Swapping side chains on a nanobody against a Lactobacillus PAC domain-containing protein

The target, a PAC domain-containing protein from Lactobacillus, or possibly one domain of it: MNLFSIHMPKSVSKVKAIVDDLRSGRKDKHAFWFEVRGRFVYIQYLAVRNKAGEYLGVLEVLQDITDLRALQGKKKEL

The starting binder, a 119-residue nanobody: EVQLLESGGGLVQPGGSLRLSCAASGRSISEFFLAWFRQAPGKERELVSEILNPSFITYADSVKGRFTISRDNSKNTLYLQMNSLKPEDTAVYYCNAIDRDPESDADYWGQGTLVTVSS

The two are predicted to dock like this:
Amino acid sequence: MNLFSIHMPKSVSKVKAIVDDLRSGRKDKHAFWFEVRGRFVYIQYLAVRNKAGEYLGVLEVLQDITDLRALQGKKKEL
Amino acid sequence: EVQLLESGGGLVQPGGSLRLSCAASGRSISEFFLAWFRQAPGKERELVSEILNPSFITYADSVKGRFTISRDNSKNTLYLQMNSLKPEDTAVYYCNAIDRDPESDADYWGQGTLVTVSS
């Protein structure tokens, strides 16, 4: 399954720009964050490359960071 | 810009099953953060289930283990499989699509499909 979903023409230029950056090696990561239905989500698009440096594709990592943003104080103990 | 049409609602007995469909036209469902909401008479609309990507799916506690959200990109359709239905599941069910593009504020809703669970 392709982790990076295919977008329709309206959003094509942004998706293309992200993919071009990652494929070319200009960047290894793009990240975005915003609220979706009361959750604060953090999305990373990561270039996947083999040991030879060849571009293999894009990995999308999505995280709900709502609770992380609410952390206060510190936790230093296991 | 995207149009959402729900179907599959109806009258069913407690313990029964229904499968709701939300057919999208105009744009691919892969462009959106997808969800099902429901609104019972006299209640606020509530989130039932959502897909943010294939690895991030949530369910309201009241439906976990009974309902399954899924999508079929080739048919451009979002589904909700509802099993072991209870009278408290009676509601109008709505499909919701939020544009994944962070520069877009677009938020789309279908017209809804009525599910009645009654003996």

The target site combines hydrophobic strand residues, including F34, V36, I43 and L62, with charged R39, E60 and D64. A loop supplies R37, and S11, K14 and V15 sit on a helix.

Numbering runs sequentially along each chain, not by an antibody scheme. All structures and binding changes here come from computation, not lab measurement. Each variant swaps binder residues in the best design so far, and only improvements carry forward.

Problem: Binder R27, in CDR1, sits near the like-charged target K10. If built, would R27K beat the starting design?

Solution: Probably not; they are predicted to be even. The lysine makes no lasting contact, suggesting that the nearby charges cost little.

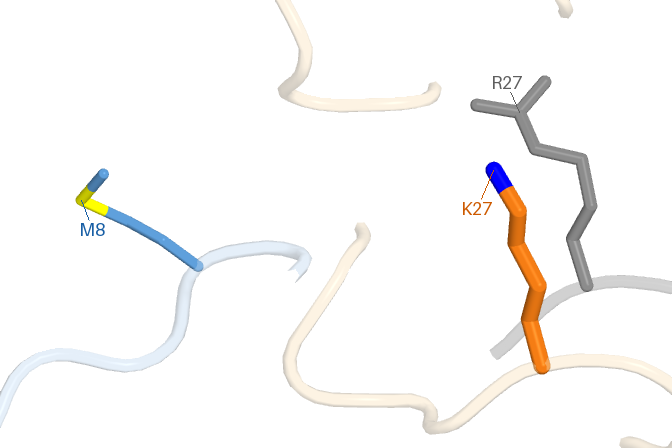
R27K near target M8, with the old side chain gray, the new one orange and target residues blue. Here and below, any dashes link polar atoms that lie close in one sampled model; only those that persist from model to model count as bonds in the text.

Problem: In CDR2, E50 forms salt bridges with target R37 and R39, while F56 rests against target L62 and D64. In CDR3, R100 touches target H7 and pairs with target E60. Does E50T+F56A+R100Y increase binding, decrease it or leave it unchanged?

Solution: Predicted binding decreases. No reliable pose emerges. Removing two charged partners and an aromatic contact plausibly hurts, but their effects cannot be separated.

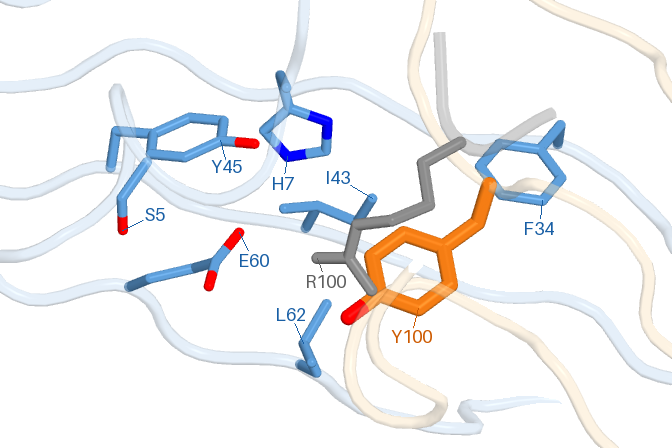
R100Y with target H7, Y45 and E60.

Problem: A35 in CDR1 touches target R37. In CDR2, P54 grazes target M1 and T58 meets target R39. Is A35Q+P54R+T58Q a better binder than the best design so far?

Solution: No, it is predicted to be far poorer. Its placement is uncertain, though three larger side chains may crowd the interface.

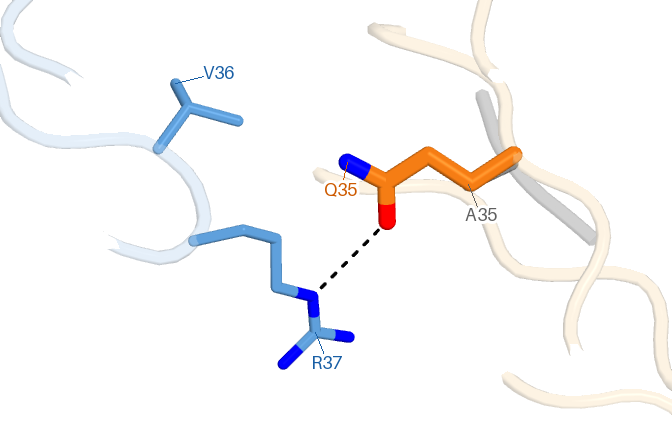
A35Q with target V36 and R37.

Problem: S28 in CDR1 has no consistent target partner. Does S28A retain less affinity?

Solution: No, predicted affinity is about the same. Alanine also finds no partner, and binder N53 loses its packing against target L62 at no apparent cost.

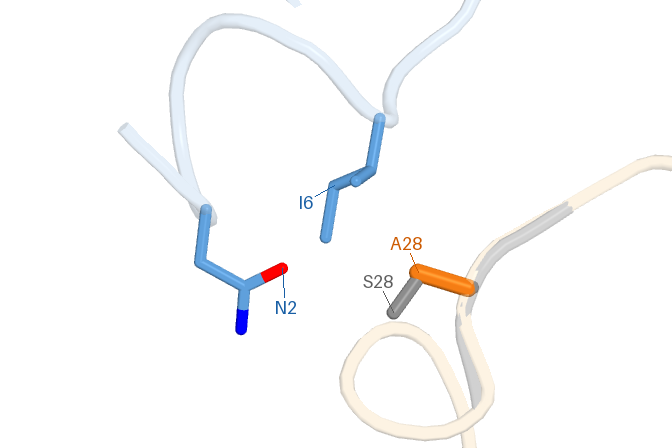
S28A near target N2 and I6, with the old binder overlaid on the new pose.

Problem: Binder E50 pairs with target R37 and R39. Would E50L outperform the best design so far?

Solution: Probably not; they are modelled as even. Leucine lies against both arginines. Binder L52 moves from target L62 to V36 and V41, and binder F33 gains target L62, while target R37 loses its contacts with binder F33 and A35. New hydrophobic packing may offset the lost polar bonds.

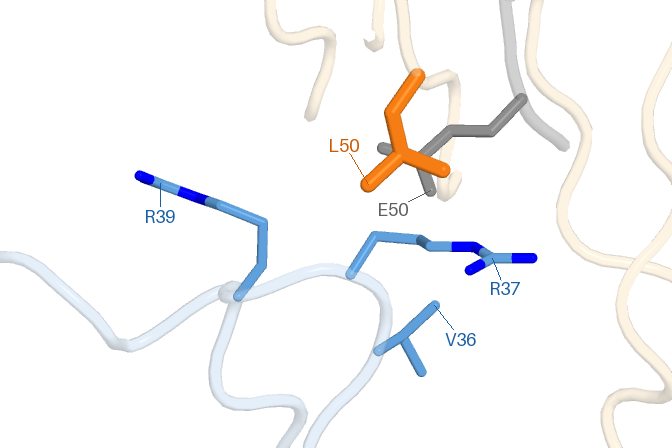
E50L with target V36, R37 and R39.

Problem: In CDR1, S30 skims target I6 and H7, while F33 contacts target F34, V36 and I43 and makes a backbone hydrogen bond to R37. D101 in CDR3 brushes target S11 and K14. Does S30Y+F33L+D101F raise, lower or preserve binding?

Solution: Predicted binding is essentially unchanged. Y30 reaches target F4, and F101 meets target K14, V15, I18 and Y45. L33 keeps the old contacts except target I43, and binder N53 leaves target L62. Gains and losses may cancel.

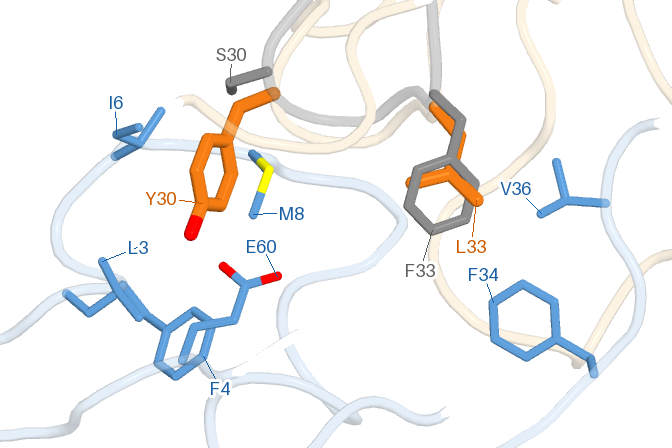
F33L and S30Y with target F4, F34 and V36.

Problem: L52 in CDR2 leans on target L62. Is the L52N version a better binder?

Solution: No, it is predicted to be poorer. There is no dependable pose, but a polar amide probably suits this hydrophobic neighbor less than leucine does.

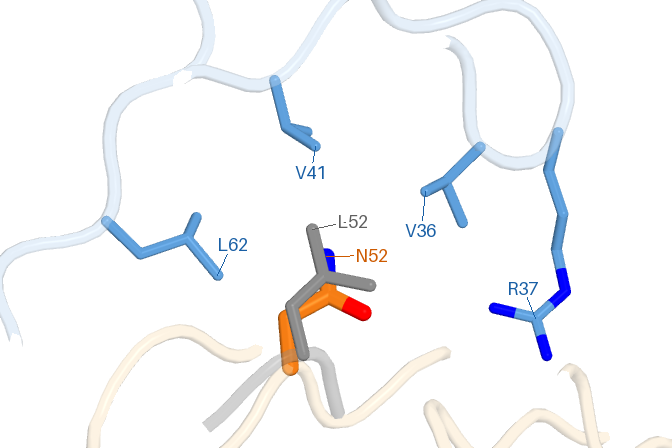
L52N overlaid on the earlier pose, with target V36, V41 and L62.

Problem: E31 in CDR1 makes no stable target contact. Does E31D give up affinity?

Solution: No, computed affinity holds about level. Aspartate stays unengaged too. Binder N53 loses its hydrogen bond to target E60, suggesting that this bond is dispensable here.

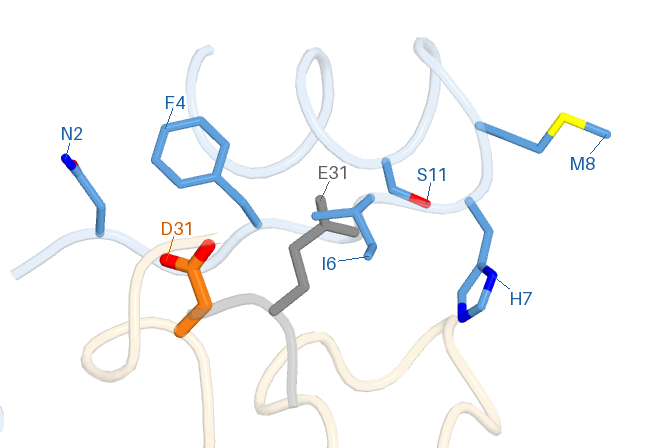
E31D near target I6, H7 and M8.

Problem: Binder S30 skims target I6 and H7. In CDR3, P102 touches target F34 and E103 forms a salt bridge with target K14. If built, would S30P+P102Q+E103D beat the best design so far?

Solution: Most likely, yes. Predicted binding improves, and all three swaps carry forward. P30 settles against target H7, Q102 keeps target F34, and D103 only grazes target K14. Proline might steady CDR1, but no single swap can be credited.

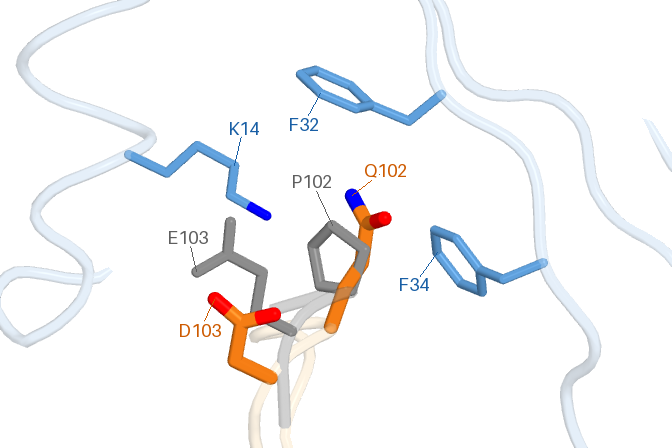
P102Q and E103D with target K14, F32 and F34.

Problem: In this new background, binder E31 rests on target P9. Does E31D now increase binding, decrease it or leave it alone?

Solution: The prediction is about unchanged. The shorter aspartate only brushes target H7 and P9, so that packing seems to contribute little.

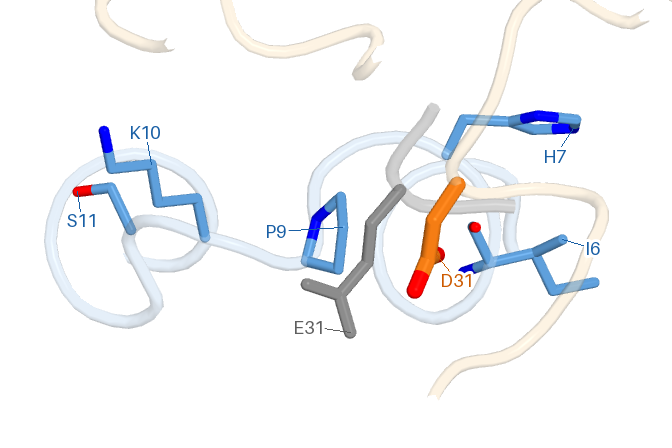
E31D with target H7, P9 and K10.

Problem: Binder Q102 contacts target F34. Does restoring proline with Q102P make a better binder?

Solution: No, they are predicted to be on par, so Q102 stays. Proline meets target F32 instead. The earlier gain therefore probably owes more to S30P, E103D or both.

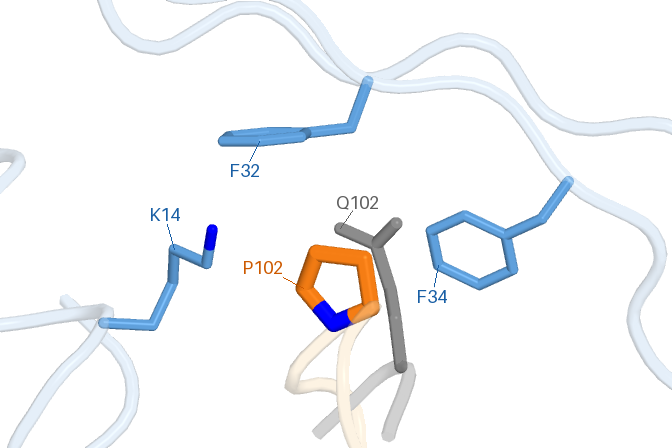
Q102P with target K14, F32 and F34.

Problem: Binder D101 now lies against target V12. Does D101N retain less affinity?

Solution: No, it is predicted to hold more, and it becomes the best design so far. Asparagine rests against target S11. A neutral side chain of similar size may be easier to shield from water beside the helix.

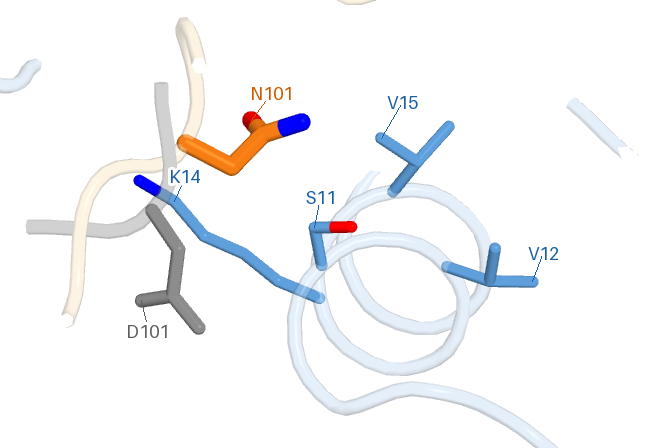
D101N with target S11, V12, K14 and V15.

Problem: N53 in CDR2 hydrogen-bonds to target E60. Would N53R beat the best design so far?

Solution: Probably not; it is predicted to fall far short. Arginine instead lies against target L62 and bonds to its backbone. Since losing the E60 bond is tolerated earlier, the contacts alone do not explain the drop; arginine's bulk or charge may matter.

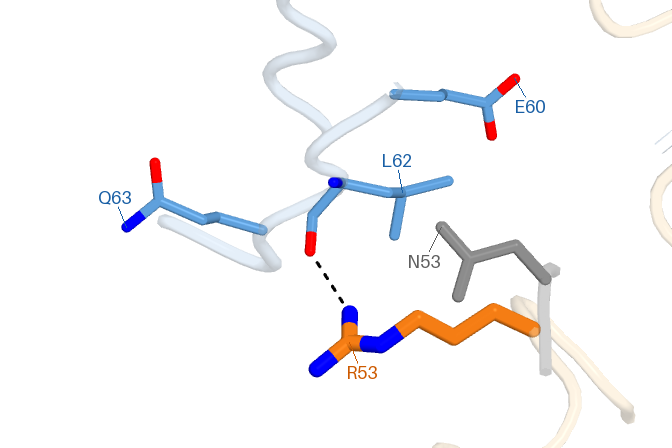
N53R with target E60, L62 and Q63.

Problem: Binder L52 touches target L62. In CDR3, N96 hydrogen-bonds to target R37 and D99 has no regular partner. Does L52Y+N96R+D99T strengthen, weaken or preserve binding?

Solution: Predicted binding weakens sharply, with no trustworthy pose. An arginine beside target R37 could be repelled, and tyrosine could crowd the interface, but neither swap is tested alone.

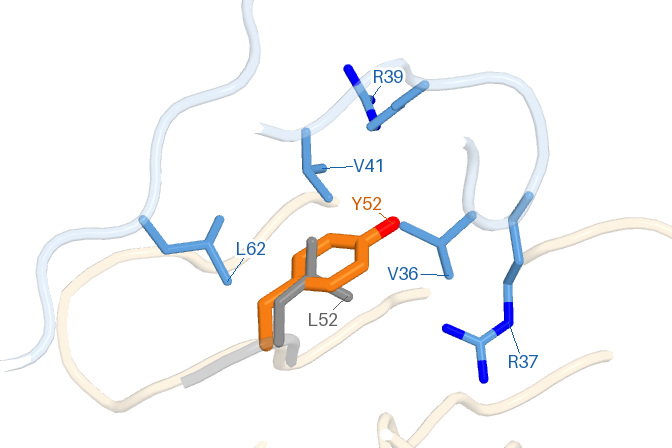
L52Y overlaid on the earlier pose, with target V36, R37, V41 and L62.

Problem: Binder F33 now contacts target F34, V36, I43 and L62, with its backbone bond to R37. Binder F56 meets target L62 and D64, and binder T58 meets target R39. Is F33I+F56Y+T58R a better binder?

Solution: No, it is modelled as poorer. Y56 adds a hydrogen bond to target D64, but I33 keeps only target F34 and V36. R58 lies against target R39, which loses its salt bridge to binder E50, and binder A35 and I98 leave target R37. These losses apparently outweigh some new packing elsewhere.

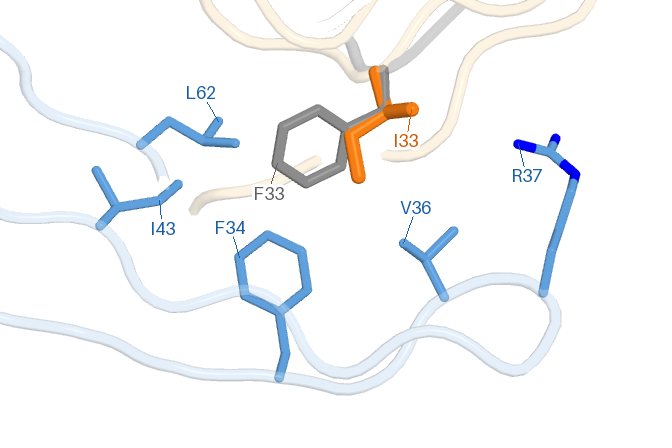
F33I with target F34, V36, R37, I43 and L62.

Problem: Binder F33 spans that same hydrophobic patch. Does F33Y retain less affinity?

Solution: Yes, predicted affinity falls. Tyrosine keeps target F34, V36 and the backbone bond but loses I43 and L62. The pose shifts, bringing binder F56 to target Q63 and breaking binder N53's bond to target E60. The added hydroxyl may fit poorly among nonpolar neighbors.

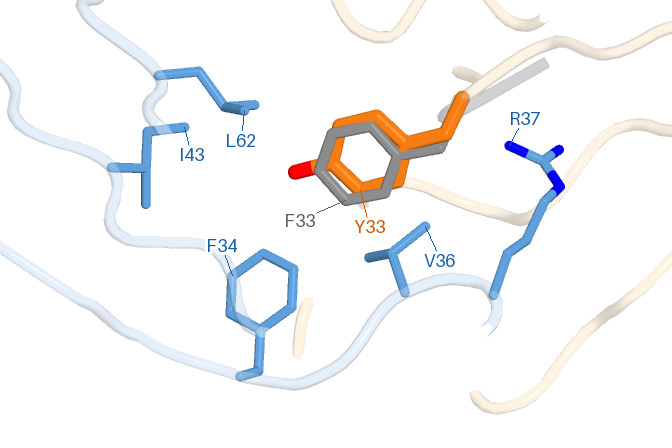
F33Y with target F34, V36, R37, I43 and L62.

Problem: Binder T58 rests against target R39. If built, would T58A beat the best design so far?

Solution: Most likely, yes. Predicted binding improves, and the swap is kept. Alanine hardly reaches target R39, while binder E50 now packs against that arginine as well as pairing with it. The smaller side chain may give R39 room to settle.

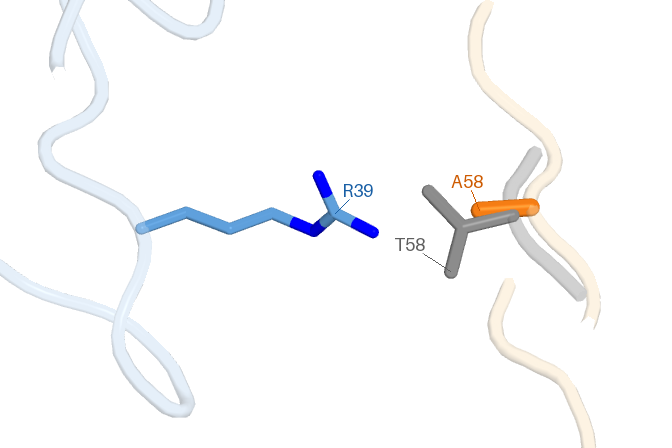
T58A with target R39.

The overall best design is S30P+T58A+D101N+P102Q+E103D. It is predicted to bind far better than the start, with moderate confidence in the modelled interface.

Its sequence: EVQLLESGGGLVQPGGSLRLSCAASGRSIPEFFLAWFRQAPGKERELVSEILNPSFIAYADSVKGRFTISRDNSKNTLYLQMNSLKPEDTAVYYCNAIDRNQDSDADYWGQGTLVTVSS

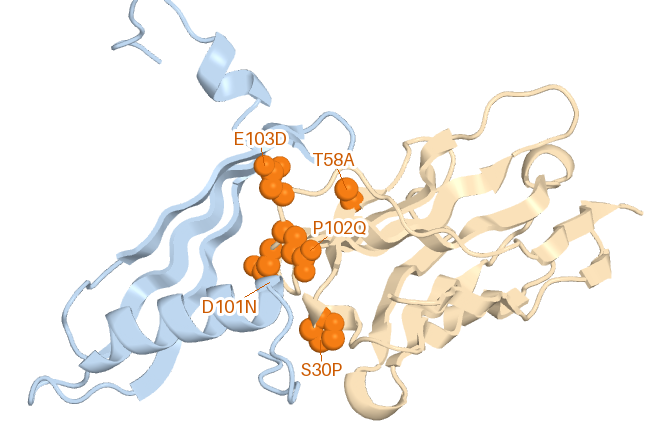
The final complex, with the target pale blue, the binder pale orange and side chains that differ from the start as orange spheres.

The predictions favor hydrophobic cover for the target's strands: binder F33 on target F34, V36 and I43, and binder L52 and F56 on target L62. Around target R37, they retain packing from binder A35, I98 and framework F37, plus a hydrogen bond from binder N96. Binder R100 pairs with target E60, and binder E50 with target R37 and R39, although leucine at 50 does about as well.

At the binder's edges, they favor small alanine at 58, neutral asparagine at 101, and the combination containing P30 and D103. They disfavor tyrosine at 33, asparagine at 52 and especially arginine at 53. On the less certain evidence of combined swaps, they also argue against placing bulkier or positively charged side chains beside target R37 and R39.